# A nanobody against Geomicrobium acylphosphatase

The target, acylphosphatase from Geomicrobium: MRYHIVVHGAVQGVGFRQFTLQTAKKHHLSGWVRNRSDGAVEMNVQGDHSSMDSFLEEIRKGNDLSNVEDFITTKKENENDDSTFKIVY

The starting nanobody, numbered sequentially like the target: QVQLVESGGGLVQPGGSLRLSCVASGFTFSDYQMNWFRQAPGKEREFVAGVSSGGDLTYYADSVKGRFTVSRDDAKNTVYLQMNSLKPEDTGVYYCKRPSADPGKSLWGQGTQVTVSS

Structure prediction before any mutation:
């Protein structure tokens, strides 16, 4: 399963992209994460259902310095899985 | 024409149950994730639960996990929140929300009051 995810809140400048990267690798998910110009963080994440479920639970909680106020998931078609997760600028 | 209308709130005793409904109109409901929020007196709105488009993923705040169940019925354009083992701390106005990747375009319902008191 593959999702595009947008996270709103106090999520930029607080290590949230690095937290997302580490969490995605922990759960063996592929994709990317980036900051948006409006202050949101957006990501694209692909993997199995149980890994996605665990990942999204952690992302909703955020890291210590962040405040996740809301998040939006949009289902996407699966892509070729290169088994990488990276921060995109 | 685009609306979210919550219902099912009320006064219940601690340990009781309620089922909230949120009926959507004016958009293709099945395309959207739906979230529940609540606001206690004197506090900010907080996330409670959410369900992905198609229902594949559900999300819960730690404070409600194991007690609340979010679900959707796309044929009825409705999202539900089953609330069991209610506590006084669950008291507040409950809102359904269609969140948006553009935060100015999120859609809120008007809310339904839940009061948990002996």
């Amino acid at each position: 399963m593959r999702y595009h995810i947008v996270v709103h809140g106090a999520v930029q400048g607080v290590g949230f992209r690095q937290f997302t990267l580490q969490t995605a690798k922990k759960h063996h998910l592929s994709g990317w994460v980036r900051n948006r110009s409006d202050g949101a963080v957006e990501m694209n994440v692909q993997g199995d259902h149980s890994s996605m479920d665990s990942f999204l639970e952690e992302i909703r909680k955020g890291n210590d310095l962040s405040n996740v106020e809301d998040f939006i998931t949009t289902k996407k078609e699966n892509e070729n899985d290169d088994s990488t997760f990276k921060i995109v600028y | 024409q685009v609306q979210l209308v919550e219902s099912g709130g009320g006064l219940v005793q601690p340990g009781g149950s309620l089922r909230l409904s949120c009926v959507a109109s004016g958009f293709t409901f099945s395309d959207y994730q739906m979230n529940w929020f609540r606001q206690a007196p004197g506090k900010e709105r907080e996330f409670v639960a959410g369900v992905s488009s198609g229902g594949d993923l559900t999300y819960y705040a730690d404070s409600v996990k194991g007690r609340f169940t979010v679900s959707r019925d796309d044929a009825k354009n409705t999202v539900y929140l089953q609330m069991n083992s209610l506590k006084p701390e669950d008291t507040g106005v409950y809102y359904c929300k269609r969140p948006s990747a553009d935060p100015g375009k999120s859609l809120w319902g008007q809310g339904t009051q839940v009061t948990v008191s002996s």

All structures and verdicts here come from computation, not from measurement.

## CDR1, CDR3 and the target strand around Asp70

The first mutant is N35W + P103G. In the starting design, our incumbent, CDR1 Asn35 hydrogen-bonds to target Asp70, and CDR3 Pro103 rests against target His8. Could you say whether this change favours binding?

Prediction: No, it is strongly unfavourable, and the mutant cannot be placed reliably on the target. Tryptophan may crowd a small polar site, and glycine may loosen the loop, but their effects cannot be separated.

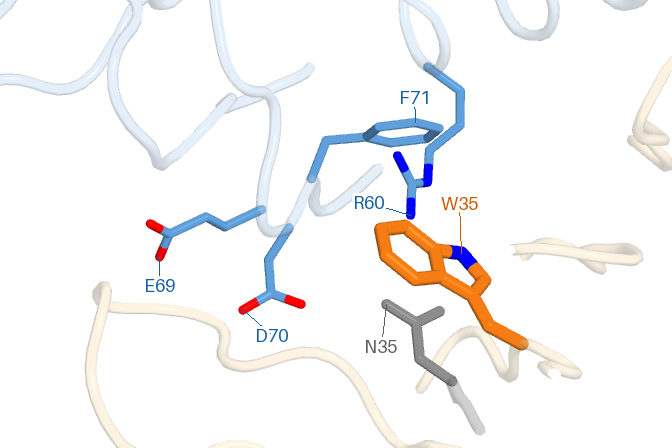
N35W near target Arg60, Glu69, Asp70 and Phe71, with the old side chain gray, the new one orange and target residues blue. These views use one predicted model apiece and draw its polar contacts as dashes; a bond that most other predictions lack is treated as absent in the text.

Binder Gln33 touches target Ile72 and hydrogen-bonds to Thr73 and the backbone of Phe71 and Thr73. Binder Lys97, in CDR3, forms a salt bridge with target Asp70. Is binding better after Q33N + K97R, or not?

Prediction: Not better, and in fact far worse, with no dependable binding position. Both edits look conservative, but asparagine may fall short of the strand, and arginine presents its charge in a bulkier group.

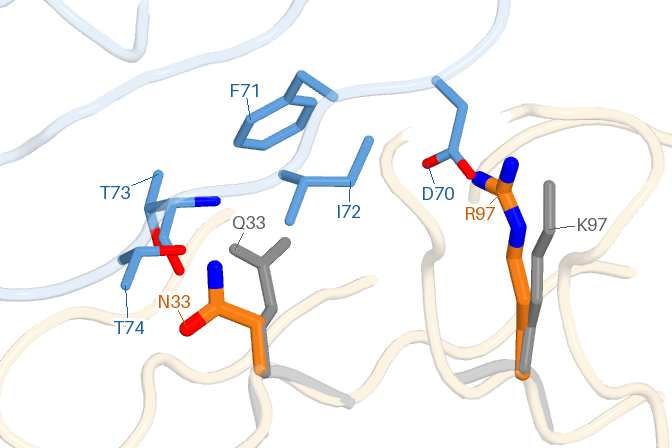
Q33N + K97R laid onto the incumbent's pose, beside target Asp70 to Thr74.

## CDR2, CDR3 and the target's sheet and helix

CDR2 Tyr59 lies against target Leu56 and Phe71 and hydrogen-bonds to Thr73, while binder Pro99 touches target Ile72. Is binding lower or higher after Y59A + P99A?

Prediction: Much lower, and the modelled complex is uncertain. Both edits remove nonpolar surface, and losing proline also frees the CDR3 backbone. This pair alone cannot show which loss matters.

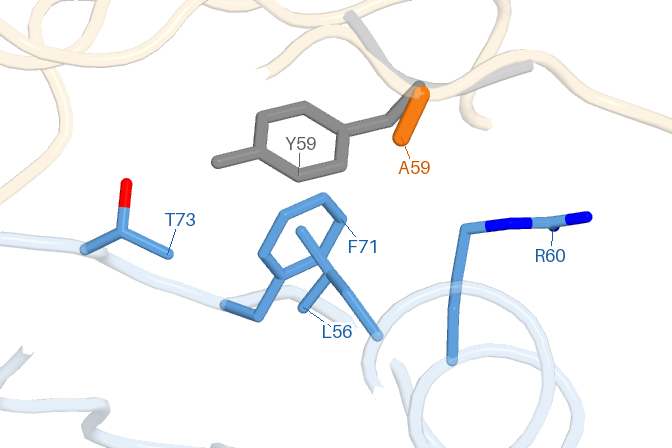
Y59A near target Leu56, Arg60, Phe71 and Thr73.

In CDR3, Ser100 bonds through its backbone to target His8. Its neighbour Ala101 touches target Val6 and makes a backbone hydrogen bond with Arg36. What is your call on S100D + A101E: keep, cut or indifferent?

Prediction: Indifferent; binding is flat, so the incumbent stays. The old contacts survive, and Glu101 adds a salt bridge to target Arg36, a hydrogen bond to His4 and a backbone bond with His8. It also approaches target Glu42, whose like charge may cancel the gains.

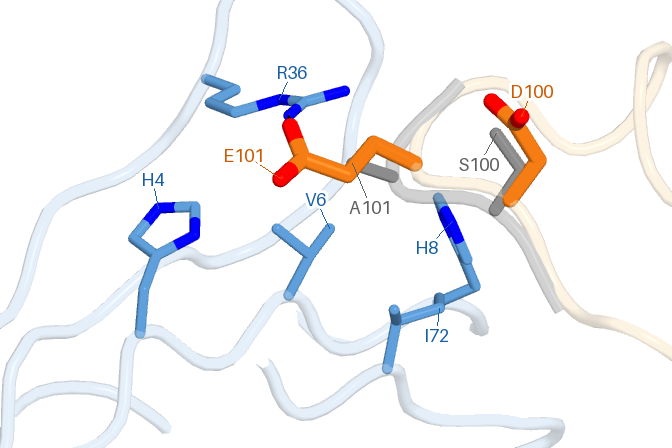
S100D + A101E near target His4, Val6, His8, Arg36 and Ile72.

CDR2 Ser52 only grazes target Tyr3 and Thr73, while binder Tyr59 reaches target Leu56, Phe71 and Thr73. Would swapping the incumbent for S52Y + Y59W improve our hit?

Prediction: No, it is a major setback that leaves the binder's placement unresolved. Two enlarged aromatic side chains may be more than the space around target Thr73 can hold.

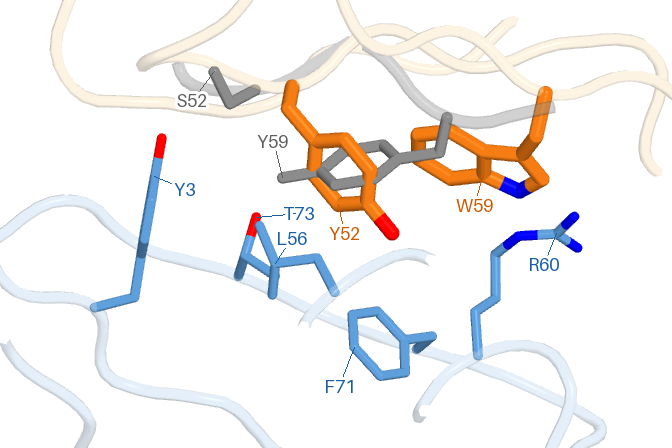
S52Y + Y59W near target Tyr3, Leu56, Arg60, Phe71 and Thr73.

The CDR3 prolines at 99 and 103 contact target Ile72 and His8, respectively. Rank P99A + P103Y against the incumbent: which should bind more strongly?

Prediction: The incumbent, by a wide margin; no trustworthy complex emerges for the mutant. Replacing both prolines may let CDR3 lose its shape. P99A has now appeared in two heavy losses, which makes it suspect, though it is never tested alone.

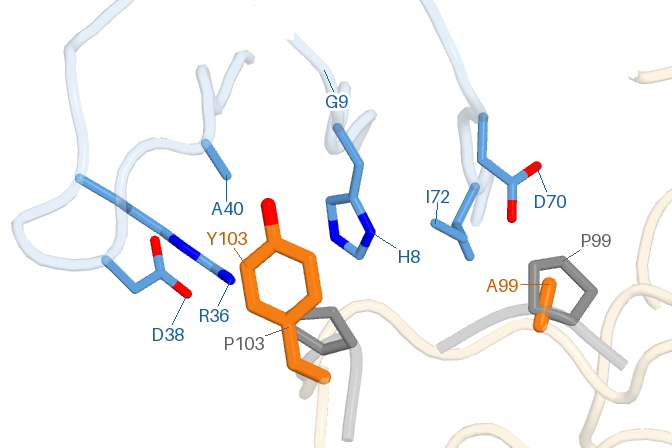
P99A + P103Y near target His8, Arg36, Asp38, Asp70 and Ile72.

Binder Tyr59 covers target Leu56 and Phe71 and bonds to Thr73, and binder Lys97 pairs with target Asp70. Could you say whether Y59I + K97Y is a favourable change?

Prediction: No, it is very unfavourable, and the binding position becomes doubtful. Tyrosine cannot replace lysine's positive charge opposite Asp70, a plausible cause, although the branched isoleucine may also fit poorly.

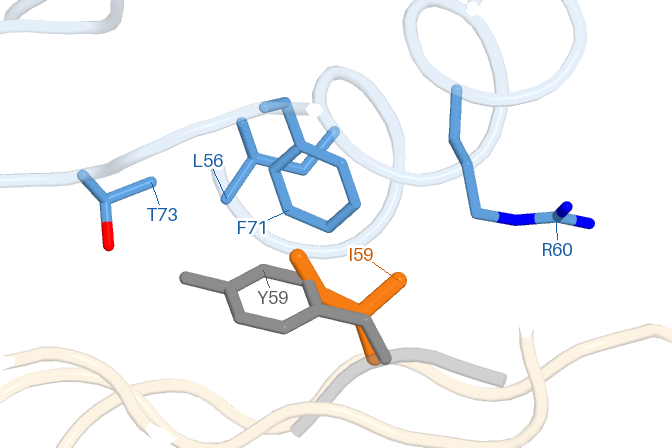
Y59I near target Leu56, Arg60, Phe71 and Thr73.

CDR2 Asp56 forms a salt bridge with target Lys75 and a backbone hydrogen bond with His49. Binder Ser100 makes its backbone bond with target His8. Is binding better after D56Y + S100F, or not?

Prediction: Not at all; it is far worse, with no credible docking. Position 56 loses the charge that complements Lys75, and either new ring could be too large for its site.

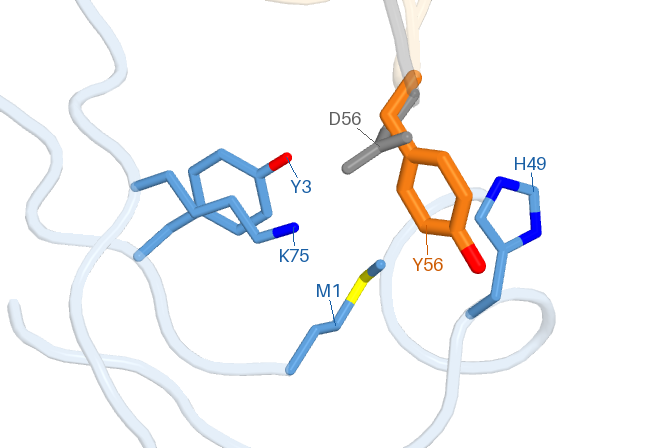
D56Y near target Met1, Tyr3, His49 and Lys75.

## Around target Val6, Ile72 and Thr73

Binder Tyr59 contacts target Leu56, Phe71 and Thr73, while binder Ala101 sits against target Val6 and bonds through its backbone to Arg36. Is binding lower or higher after Y59A + A101T?

Prediction: Higher, and this mutant becomes the incumbent. Thr101 keeps alanine's contacts and may fill the space beside Val6 better. Ala59 retains only the Phe71 contact, but binder Leu57 now reaches target Leu56 while leaving His49, and binder Asn35 gains a bond to the Phe71 backbone.

Neither edit can take sole credit. Still, Tyr59 is evidently dispensable here, which points towards P99A in the earlier Y59A + P99A result.

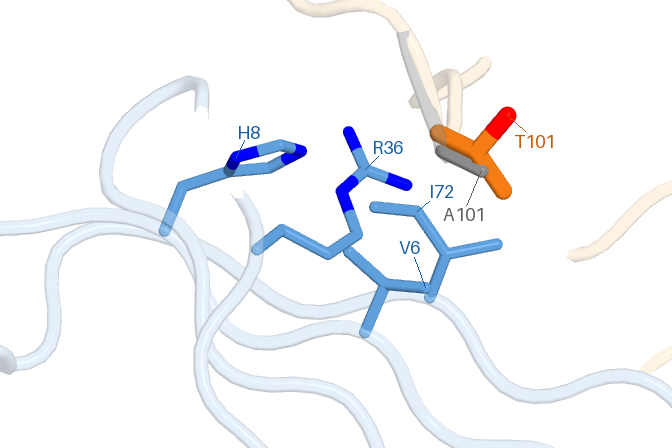
A101T near target Val6, His8, Arg36 and Ile72.

Binder Ser100 and Thr101 make backbone hydrogen bonds with target His8 and Arg36, respectively, and Thr101 also touches Val6. Keep, cut or indifferent on S100R + T101P?

Prediction: Cut; binding worsens sharply and the complex is no longer well defined. Proline lacks a backbone NH and restricts the loop, which could disrupt these bonds. Arg100 also brings positive charge towards the region of target Arg36.

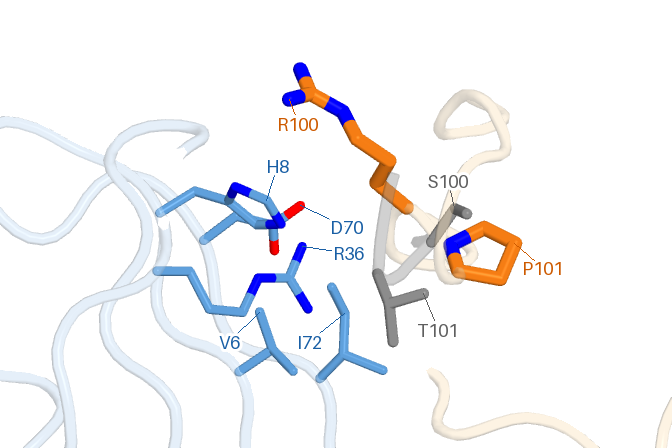
S100R + T101P near target Val6, His8, Arg36, Asp70 and Ile72.

Binder Ser52 makes only glancing contact with target Tyr3 and Thr73, and binder Pro99 leans on target Ile72. Would swapping the incumbent for S52N + P99L improve our hit?

Prediction: Yes, it is an improvement, and both edits carry forward. Asn52 hydrogen-bonds to Thr73, and Leu99 spreads across Asp70 and Ile72. Binder Asp56, Leu57 and Ala59 gain contact with target Lys75, Thr73 and Arg60, respectively. In exchange, binder Gln33 loses its bond to the Thr73 side chain, and Asn35 its bonds to Asp70 and Phe71.

The longer side chains probably fill gaps along the strand. Position 99 therefore need not be proline, and nonpolar bulk may be what alanine lacked.

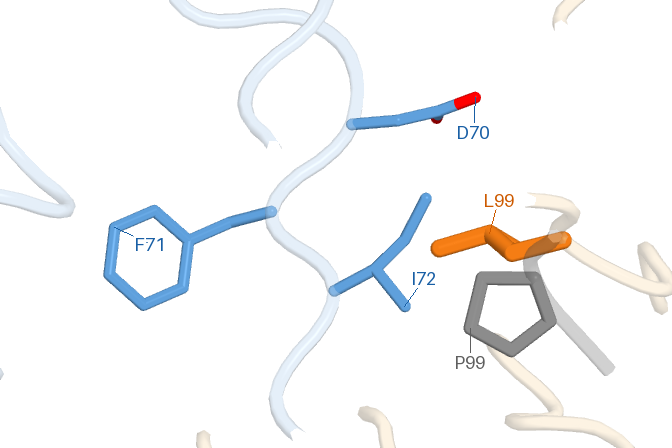
P99L near target Asp70, Phe71 and Ile72.

In CDR2, Ser53 brushes target Thr73 and Thr74, while Leu57 nestles against target Tyr3, Leu56 and Thr73. Rank S53N + L57H against the incumbent: which should bind more strongly?

Prediction: The mutant appears stronger and takes over as incumbent. His57 preserves leucine's contacts and adds a hydrogen bond to Thr73, whereas Asn53 remains marginal. Binder Asn52 gains a bond to the Thr73 backbone, and framework Phe47 and Tyr60 engage target Arg60 as Ala59 releases it. Histidine's combination of a ring and polar atoms probably suits this partly polar patch.

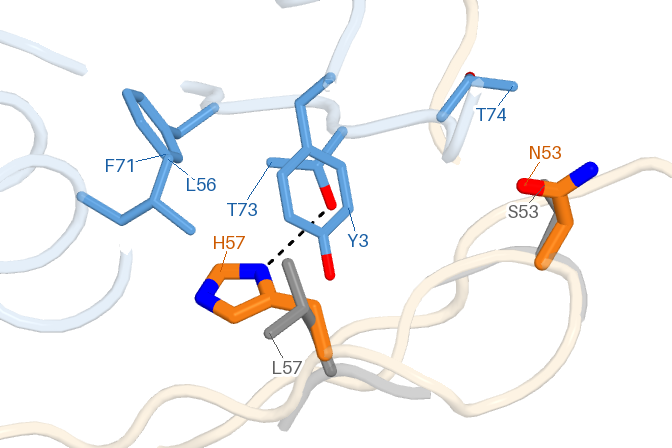
S53N + L57H near target Tyr3, Leu56, Phe71, Thr73 and Thr74.

## The loops facing target His8, Asp70 and Tyr3

In CDR3, Asp102 only skims target His8 and Arg36, and Pro103 lies against target His8 and Asp38. Could you say whether D102N + P103L is a favourable change?

Prediction: No, it is strongly unfavourable, and the mutant has no reliable placement. Proline may be bracing the loop. Removing a negative charge near Arg36 could also cost something, despite the slight contact.

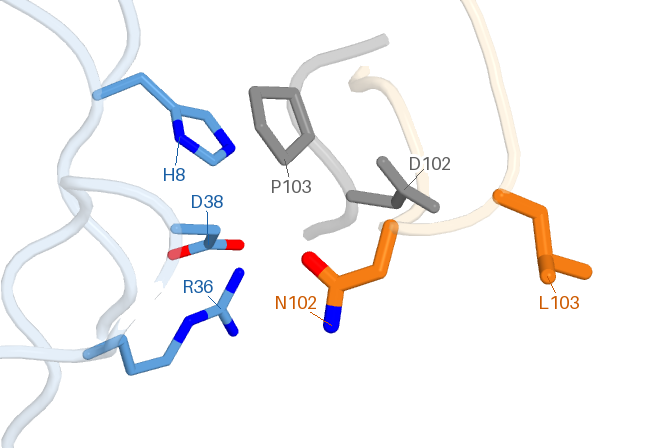
D102N + P103L laid onto the incumbent's pose, beside target His8, Arg36 and Asp38.

Binder His57 touches target Tyr3, Leu56 and Thr73 and hydrogen-bonds to the last of these. Binder Ser100 has its backbone bond with target His8. Is binding better after H57L + S100I, or not?

Prediction: Not better; it is worse. Leu57 keeps the packing but cannot make the Thr73 bond, while Ile100 preserves the His8 bond. Binder Ala59 regains target Arg60, but Tyr60 loses its bond to that residue and Pro103 leaves His8. This supports a role for histidine's hydrogen bond, though isoleucine may also disturb CDR3.

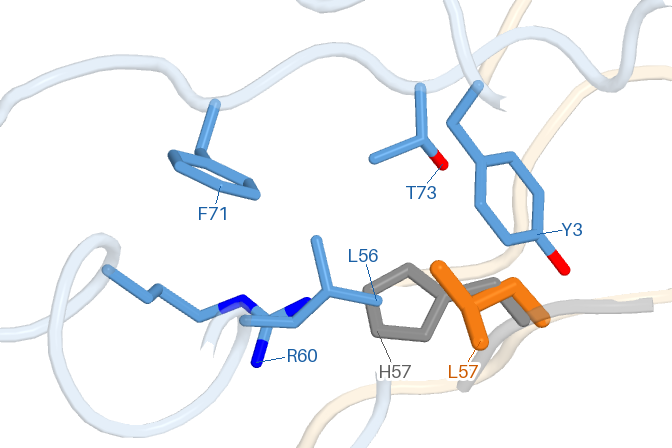
H57L near target Tyr3, Leu56, Arg60, Phe71 and Thr73.

Binder Asp56 now hydrogen-bonds to target Tyr3 and lies against Lys75, while binder Thr101 contacts target Val6 and Arg36. Is binding lower or higher after D56Q + T101D?

Prediction: Far lower, with no convincing complex. Glutamine removes the negative charge near Lys75, and aspartate may hold its charge too close to nonpolar Val6. Charge at 101 is unlikely to be the whole explanation, since the longer glutamate was accommodated earlier.

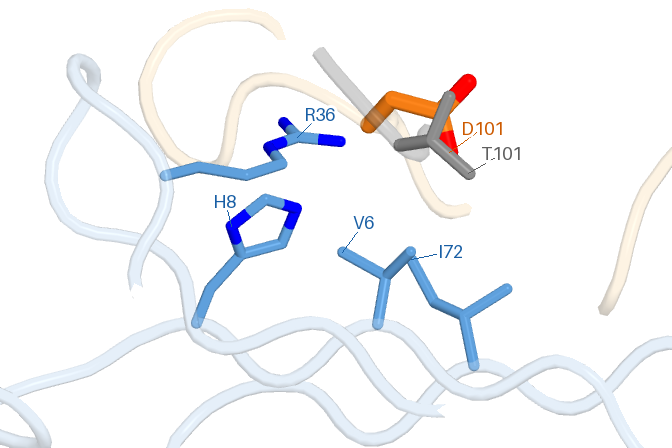
T101D laid onto the incumbent's pose, beside target Val6, His8, Arg36 and Ile72.

Binder Asn53 sits at the fringe of target Thr73 and Thr74, and binder Ser100 meets target His8 through its backbone. What is your call on N53S + S100D: keep, cut or indifferent?

Prediction: Indifferent; binding is essentially unchanged, and the incumbent remains. Ser53 has no persistent target contact, and Asp100 keeps the backbone bond, which does not require serine. Reverting 53 at no apparent cost suggests that L57H supplied most of the earlier gain.

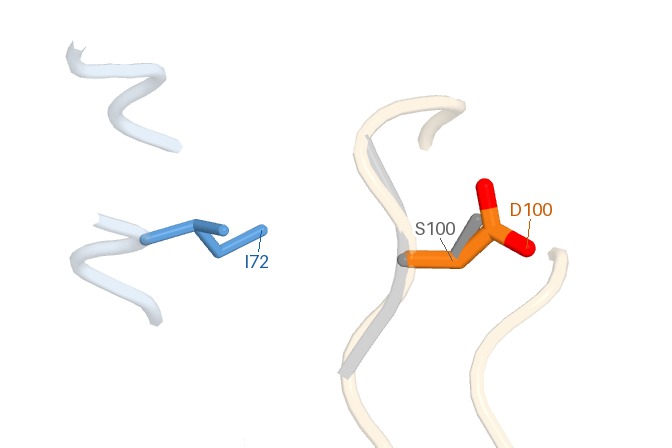
S100D near target Ile72.

Binder Asp56 engages target Tyr3 and Lys75, and binder Pro103 contacts target His8 and Asp38. Would swapping the incumbent for D56L + P103Y improve our hit?

Prediction: No, it is a severe setback, and the binding position is indeterminate. Leucine offers Tyr3 no side-chain hydrogen bond, and tyrosine gives up proline's rigidity. Both positions have featured in other large losses, so either could be responsible.

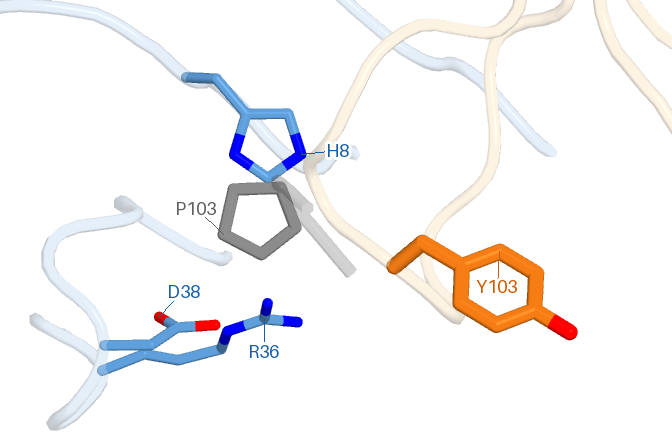
P103Y laid onto the incumbent's pose, beside target His8, Arg36 and Asp38.

Binder Lys97 forms its salt bridge with target Asp70, and nearby Leu99 covers target Asp70 and Ile72. Rank K97R + L99Y against the incumbent: which should bind more strongly?

Prediction: The incumbent, by far; the mutant cannot be docked with confidence. Two larger side chains may crowd the same stretch of strand. With K97R in a second heavy loss, positive charge alone may not suffice at 97.

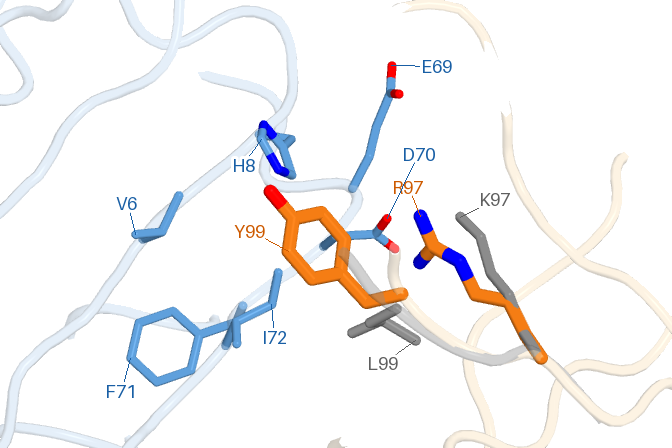
K97R + L99Y laid onto the incumbent's pose, beside target Val6, His8, Asp70 and Ile72.

Binder Asn52 hydrogen-bonds to the side chain and backbone of target Thr73. Binder His57 also bonds to Thr73 and rests against target Tyr3 and Leu56. Could you say whether N52S + H57Q is a favourable change?

Prediction: No, it is highly unfavourable, leaving no well-supported complex. Serine is probably too short to replace asparagine's bonds, and glutamine lacks histidine's ring. Earlier designs docked with Ser52, so the cause may be glutamine or the combination.

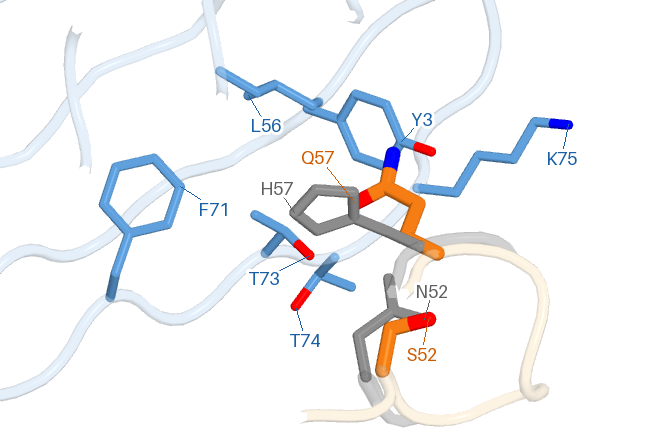
N52S + H57Q laid onto the incumbent's pose, beside target Tyr3, Leu56, Thr73 and Lys75.

## What this target wants from a binder

The best design carries S52N + S53N + L57H + Y59A + P99L + A101T. It is predicted to bind far better than the start, and its modelled interface is confident.

Its sequence: QVQLVESGGGLVQPGGSLRLSCVASGFTFSDYQMNWFRQAPGKEREFVAGVNNGGDHTAYADSVKGRFTVSRDDAKNTVYLQMNSLKPEDTGVYYCKRLSTDPGKSLWGQGTQVTVSS

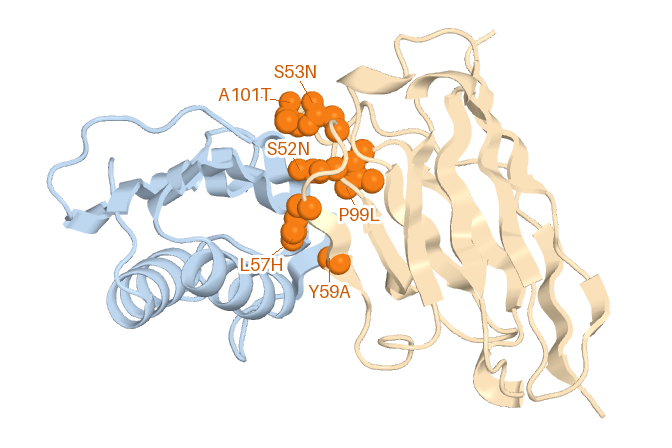
The whole final complex, with the target pale blue, the binder pale orange and side chains that differ from the start as orange spheres.

The predictions favour close, partly polar coverage of the target strand from Asp70 to Lys75. Around Thr73, they favour hydrogen-bonding side chains: binder Gln33, Asn52 and His57, whose ring also meets target Tyr3 and Leu56. At either end, binder Lys97 pairs with target Asp70, and binder Asp56 meets target Tyr3 and Lys75. Between them, target Ile72 suits a medium-sized nonpolar residue such as Leu99.

In CDR3, the models favour preserving the backbone bonds from positions 100 and 101 to target His8 and Arg36, with compact Thr101 against Val6 and proline at 103. The framework supports the target helix: binder Phe47 and Tyr60 meet Arg60, while Asp62 and Lys65 pair with Lys61 and Glu57, although each also lies near a like charge.

There appears to be latitude for serine or asparagine at 53 and serine or aspartate at 100, and alanine suffices at 59. The predictions argue against introducing large aromatics, putting proline at 101, or replacing Asp56, Lys97 or Pro103. Because every mutant carries paired edits, these cautions are inferences about the individual positions.